# Substitutions in a minibinder against an N-acetyltransferase domain

The target was an N-acetyltransferase domain-containing protein from Pseudomonadota.

Target sequence: MPTELQFVWSGLDGLAPRDLYAMLKLRVDTFVVEQNCPYPELDGKDQDALHLRVLEDGELAAYLRVLPPVDDGPAQIGRVIVAPSHRGRKVGEKIMHEAIAHCRAHFPDRDIALSAQSHLKAFYGAFGFAPVSEEYVEDGIPHIDMRLAA

Starting binder: SSEAEIERRIAELAEEILEAAARDYRERSGKKLSPELLEEIKAAIKRALRRNVGNPPEAYHAVLEEGVKVYPDEDFAEALSTILADYFINR

This is the structural model for those sequences.
């Protein structure tokens, strides 16, 4: 039977302990271990963030974090991950569509921002994000800031 | 991290990417790639991955460029790019 992807939004306090652990394990396994980049991946922003998990039969397929707008600023998407077990199924495209729709519904007059590695510029561009900075290097990798207009 | 392990992972990844891209291409275009063309594209993907071990940004670009070079079709390019994003978005 084909199974449906479930999109689950929560704040930090709305995650059961095992779900929180699985989410953070995916982030650390991806950004610290797989990328061999030791840094404080838990950056103190998760307490005030919206967490989007994509689940298939209870298995964590993908994740991203949205930082709500502060003052006149944009909503910020970050920590975008497709779990190894779910790669090749366009889950990255699907989670981005869901995050954009959610931001537009909950922050309708606000831009959406992200910091992209430069090789993903075309991917984010397909959703309407446009570059708003010069290229810059972070952790040895070229990055560019991008915005999707309200 | 041995050479044999790296080559095994390249072959597995190339097969996964190509199978997914071909499926998506058929959904977008209604077209099916011939077995001969699939093998040619797979070889190009493997070569691109092999040359760019440890360099995800260059691997992304090289796989897309080399795959589309074998079969320069806009729907295939879009399919391949969308599939590749799942593997390289995690940075």
């Amino acid at each position: 039977m084909p199974t449906e992807l479930q999109f689950v939004w929560s704040g930090l306090d709305g995650l059961a302990p095992r779900d929180l652990y699985a989410m953070l394990k995916l982030r650390v396994d991806t950004f610290v271990v797989e990328q061999n980049c030791p840094y404080p991946e838990l950056d103190g922003k998760d307490q005030d963030a919206l967490h989007l998990r994509v689940l298939e039969d209870g298995e964590l397929a993908a994740y991203l974090r949205v930082l709500p707008p502060v003052d006149d600023g944009p909503a910020q998407i970050g920590r975008v991950i497709v779990a190894p077990s779910h790669r090749g199924r366009k889950v990255g495209e699907k989670i981005m569509h869901e995050a954009i729709a959610h931001c537009r519904a909950h922050f309708p007059d606000r831009d959406i921002a992200l910091s992209a590695q430069s090789h993903l510029k075309a991917f984010y561009g397909a959703f309407g994000f446009a570059p708003v900075s010069e290229e810059y290097v972070e952790d040895g990798i070229p990055h560019i800031d991008m915005r999707l207009a309200a | 991290s041995s050479e044999a392990e790296i080559e095994r992972r390249i072959a597995e990844l190339a097969e996964e990417i190509l199978e997914a891209a071909a499926r998506d291409y058929r959904e977008r275009s209604g077209k099916k790639l011939s077995p001969e063309l699939l093998e040619e594209i797979k070889a190009a993907i493997k070569r691109a991955l092999r040359r760019n071990v440890g360099n995800p940004p260059e691997a992304y670009h090289a796989v897309l460029e080399e795959g589309v070079k074998v079969y320069p079709d806009e729907d295939f390019a879009e399919a391949l790019s969308t599939i590749l994003a799942d593997y390289f978005i995690n940075r």

All structures and binding changes described here were predicted by computer rather than measured.

## R91→H

Replacing the binder's last residue, R91, with histidine left predicted binding about the same. The arginine had hydrogen-bonded to target Q35 and rested against I141. Histidine instead touched target E34 and used its backbone to bond with Q117 and H119. The new contacts may have offset the lost ones, and the starting design remained the parent.

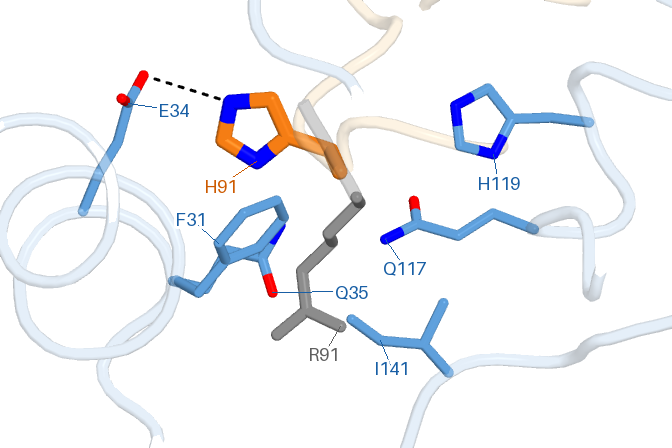
R91→H near target E34, Q35, Q117, H119 and I141, with the old side chain in gray, the new one in orange and target residues in blue. These views use one predicted model apiece and draw its polar contacts as dashes; the discussion ignores those that don't recur across predictions.

## A85→L

A85→L, in the binder's fourth helix, ranked level with the parent. Leucine kept alanine's contact with target F123 and also reached G92. There seemed to be room for a larger side chain but little reward for it, so alanine stayed.

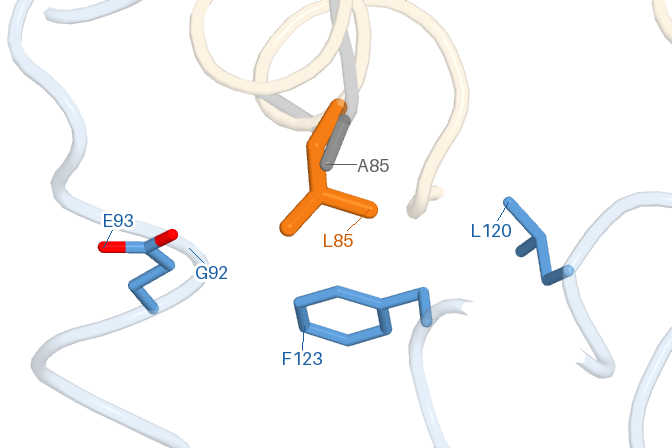
A85→L beside target G92, E93, L120 and F123.

## D86→R

Arginine in place of D86, also in the binder's fourth helix, brought a large predicted loss. The aspartate had hydrogen-bonded to the target backbone from G88 through G92, where a loop runs into a helix. Such sites often offer backbone NH groups that cradle a negative charge, probably a poor match for a long, positive side chain. The variant could not be placed reliably on the target.

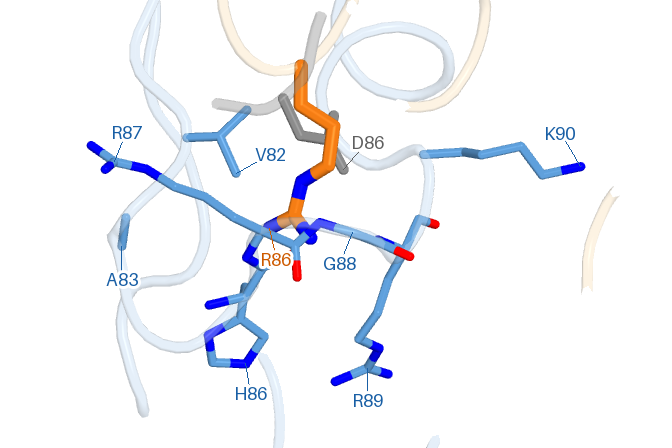
D86→R laid onto the parent's pose, near target V82, R87, G88, R89 and K90.

## D86→P

With proline at binder position 86, the variant was predicted to bind far worse, and its position on the target was uncertain. Proline has no carboxylate to accept the target's backbone hydrogen bonds, and it can distort a helix. Either could have contributed.

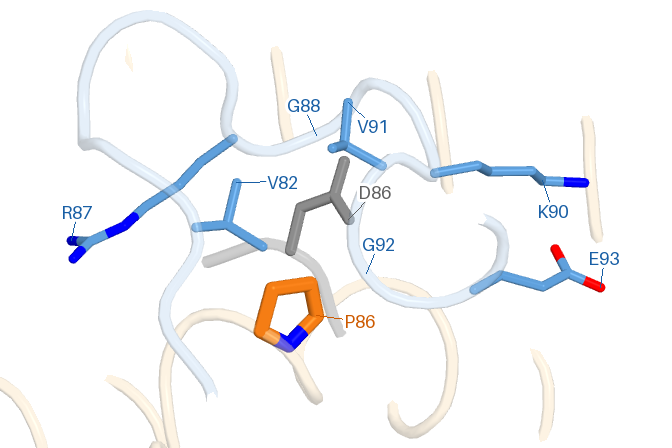
D86→P with target G88, K90, V91 and G92.

## F88→S

F88→S, just past the binder's fourth helix, produced a large predicted gain and became the new parent. Phenylalanine had bonded to target H119 only through its backbone. Serine offered H119 a side-chain hydrogen bond and sat against target L120.

The whole binder also shifted. Its D86 gained a backbone hydrogen bond to target R87, its I89 moved from target V80 to T30 and F31, and its P57 and Y60 left H119. Removing the bulky ring may have let the binder settle differently, so the benefit need not have come from serine's hydroxyl alone.

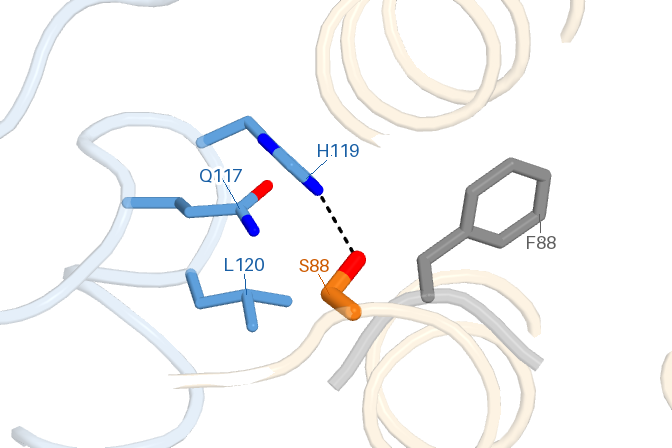
F88→S beside target Q117, H119 and L120.

## Y87→E

Glutamate at Y87, the end of the binder's fourth helix, came out far behind in the prediction. Tyrosine had lain against target R87 and G88. Glutamate formed a salt bridge with that arginine but lost G88, suggesting that covering this loop with a broad ring mattered more than pairing charges.

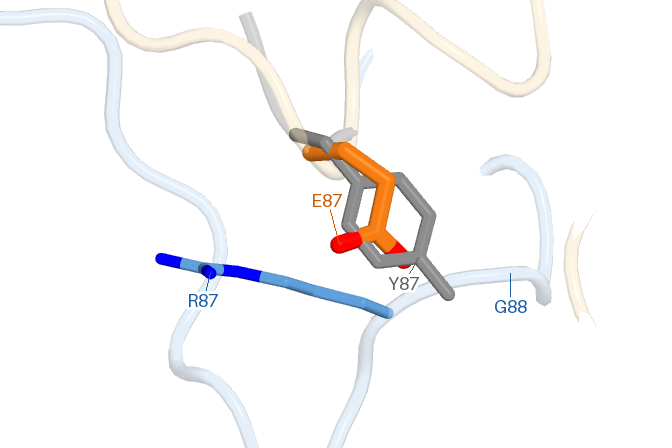
Y87→E against target R87 and G88.

## D86→P on the S88 parent

Made on the parent carrying S88, D86→P ranked far lower and gave no dependable bound arrangement. The parent's aspartate still bonded to the backbone of target G88 through G92, so the shifted binder apparently relied on the same anchor.

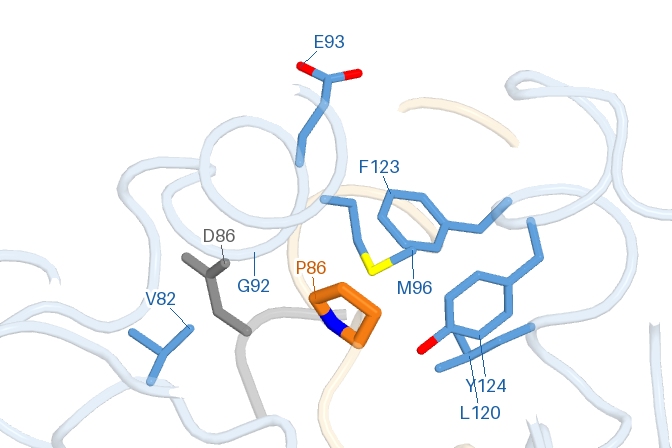
D86→P laid onto the parent's pose, near target V82, G92, E93 and F123.

## D86→E

Lengthening binder D86 to glutamate was predicted to diminish binding sharply. Glutamate kept the charge and most of the backbone hydrogen bonds, though not the one to target R89. Nearby, binder T82 lost target K90 and binder I83 lost target G88, while new contacts formed with target Q35, L120 and F123. The extra methylene probably nudged the helix out of its preferred fit against the loop.

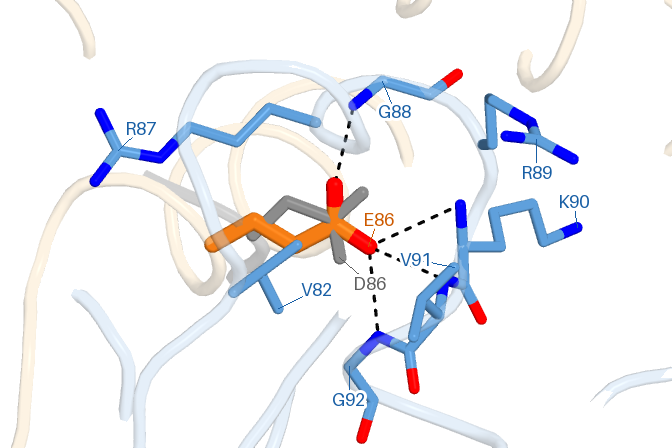
D86→E with target V82 and the stretch from R87 to G92.

## D86→H

Histidine at binder position 86 gave a large predicted loss, with no trustworthy placement on the target. Its ring can form hydrogen bonds, but it is mostly neutral and presumably could not gather several backbone donors as a compact carboxylate does.

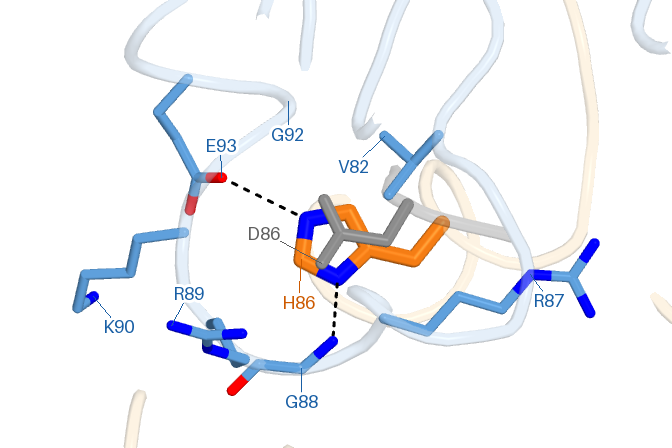
D86→H near target R87, G88, R89, K90 and G92.

## D86→W

The D86→W variant ranked far below the parent, and how it would sit on the target was unresolved. Tryptophan is bulky and lacks aspartate's acceptor oxygens, which likely made it unsuitable for this backbone-lined site. The binder kept D86.

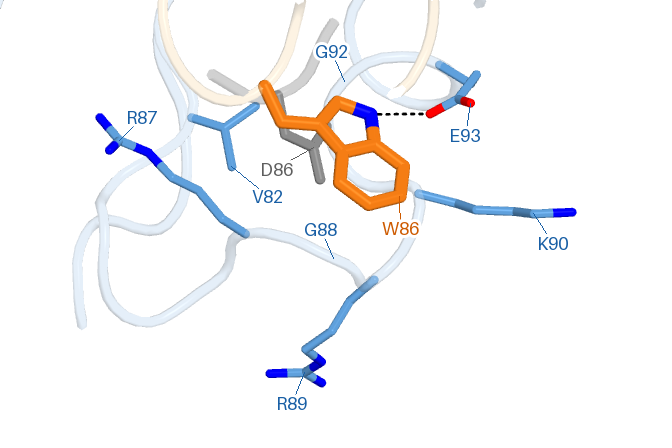
D86→W near target V82, R87, G88, K90 and G92.

## N90→F

N90→F, in the binder's tail, made no appreciable difference to predicted binding. Both residues paired their backbone with that of target R79 and V80. Phenylalanine gave up asparagine's hydrogen bond to the target S115 backbone, but nestled among I77, G78, V80, L114, S115 and Y124. Added packing may have balanced the lost polar contact, and the substitution was not kept.

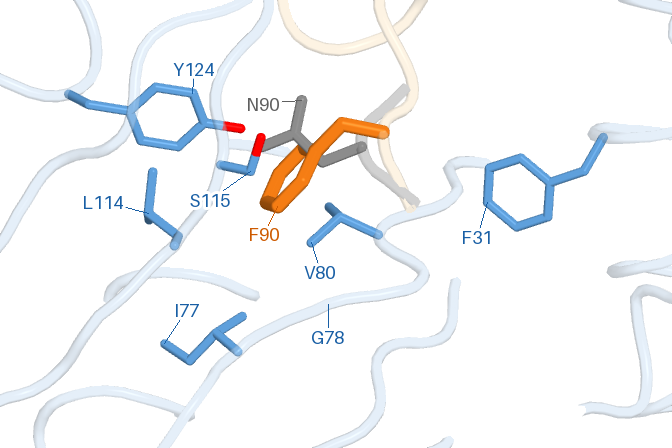
N90→F among target I77, G78, V80, L114, S115 and Y124.

## E78→Q

Changing E78 to glutamine in the binder's fourth helix was predicted to boost binding, and the substitution was carried forward. Glutamate had made no lasting contact, whereas glutamine touched target A122 and hydrogen-bonded to its backbone. An amide can donate a hydrogen bond to a backbone carbonyl and a carboxylate cannot, which plausibly explains the gain. Binder S81 also picked up a bond to the target F123 backbone, and binder T82 came against the same residue.

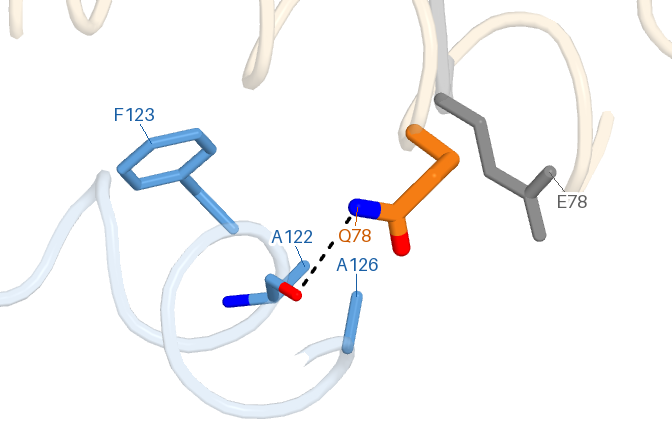
E78→Q beside target A122, F123 and A126.

## I89→A

Trimming the binder's tail residue I89 to alanine came out ahead in the prediction, giving the next parent. Isoleucine had contacted target T30, F31 and Q35. Alanine sat against F31 and I81, kept its backbone hydrogen bond to target Q117 and added one to Q35. The smaller side chain may have let the tail's main chain fit more closely.

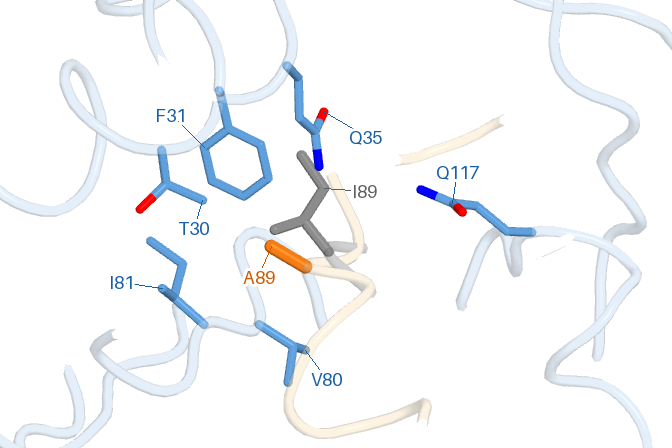
I89→A with target T30, F31, Q35, I81 and Q117.

## I83→Y

A large predicted loss followed I83→Y in the binder's fourth helix. Isoleucine had leaned on target K90. Tyrosine met target G88 instead, and binder A20 lost its own contact with that glycine. The larger ring may have crowded a spot where the first and fourth helices both met the target loop.

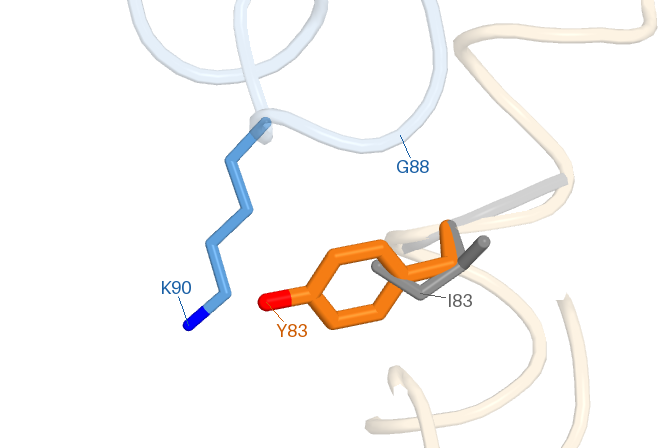
I83→Y next to target G88 and K90.

## P57→H

P57→H, in the binder's third helix, roughly tied with the parent in the prediction. Proline had touched target Q35 and I141, while histidine retained only I141. That Q35 contact seemed to count for little, and proline stayed.

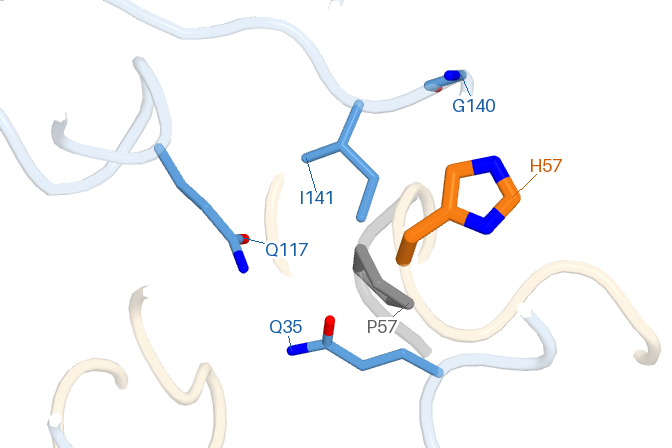
P57→H near target Q35, Q117, G140 and I141.

## S88→R

With arginine replacing S88, the binder was predicted to bind much worse. Arginine still hydrogen-bonded to target H119 and touched L120, so the local contacts did not explain the drop. Farther away, binder H61 lost target P142 and binder S81 lost its bond to target F123, although binder I83 gained target G88. As with the original phenylalanine, bulk here may have disturbed how the binder sat.

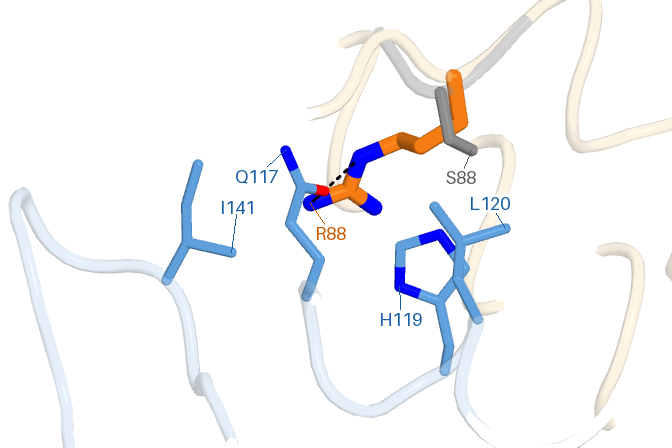
S88→R beside target Q117, H119, L120 and I141.

## L64→Y

L64→Y, in the binder's third helix, ranked higher and became the parent. Both leucine and tyrosine rested against target H119, but an aromatic ring may suit the flat histidine better. The surroundings adjusted too: binder S88 added packing against H119, and binder H61 took over from P57 in contacting target I141.

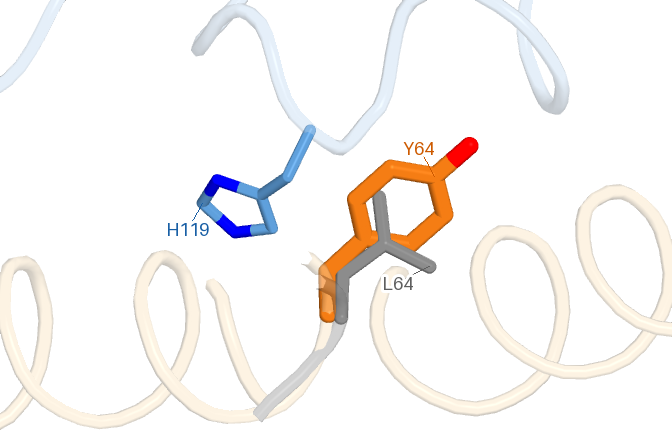
L64→Y against target H119.

## Y87→R

Arginine in place of binder Y87 led to a predicted loss. Where tyrosine had covered target R87 and G88, the new side chain only grazed the target's arginine, perhaps repelled by its like charge. Binder A20, G54 and P56 also lost contacts, while binder P57 and S81 gained some. As with glutamate, the missing ring was a likely cause.

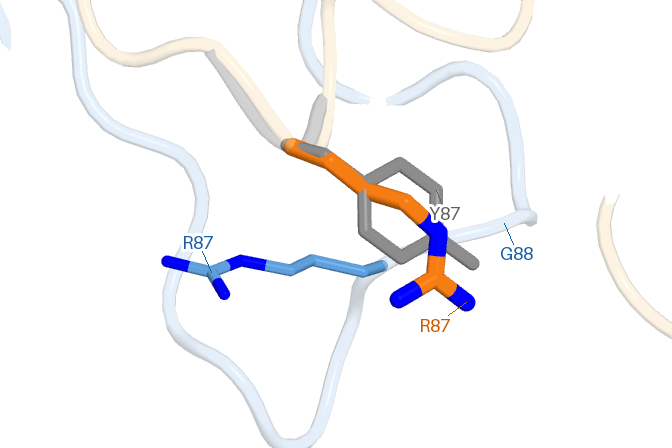
Y87→R against target R87 and G88.

## The final design: L64→Y/E78→Q/F88→S/I89→A

The best design carried L64→Y/E78→Q/F88→S/I89→A. It ranked far above the start, and its interface was predicted with confidence.

Final binder: SSEAEIERRIAELAEEILEAAARDYRERSGKKLSPELLEEIKAAIKRALRRNVGNPPEAYHAVYEEGVKVYPDEDFAQALSTILADYSANR

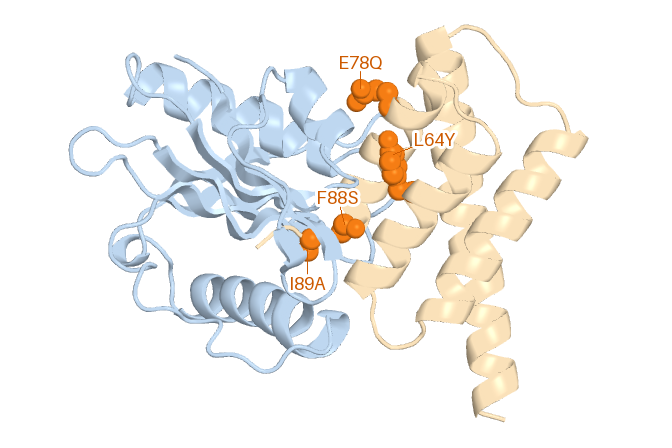
The final complex, with the target in pale blue, the binder in pale orange and the side chains that differ from the start as orange spheres.

## What this target wants from a binder

Above all, the predictions favored aspartate at binder position 86, bonded to the target backbone from G88 through G92. Every replacement tried fell far behind, even glutamate, so length appeared to matter as well as charge. Around that anchor, they preferred tyrosine at binder position 87 over target R87 and G88, and isoleucine at 83 against target K90.

Along target H119 to F123, the favored binder residues were an aromatic tyrosine at 64, a hydrogen-bond-donating glutamine at 78 and a small, polar serine at 88. The tail made many of its bonds through its backbone and did better with alanine than isoleucine at 89. The substitutions tried at 57, 85, 90 and 91 changed little.

The predictions argued against replacing binder D86, putting either charge at 87, enlarging 83 to tyrosine or placing a bulky side chain at 88.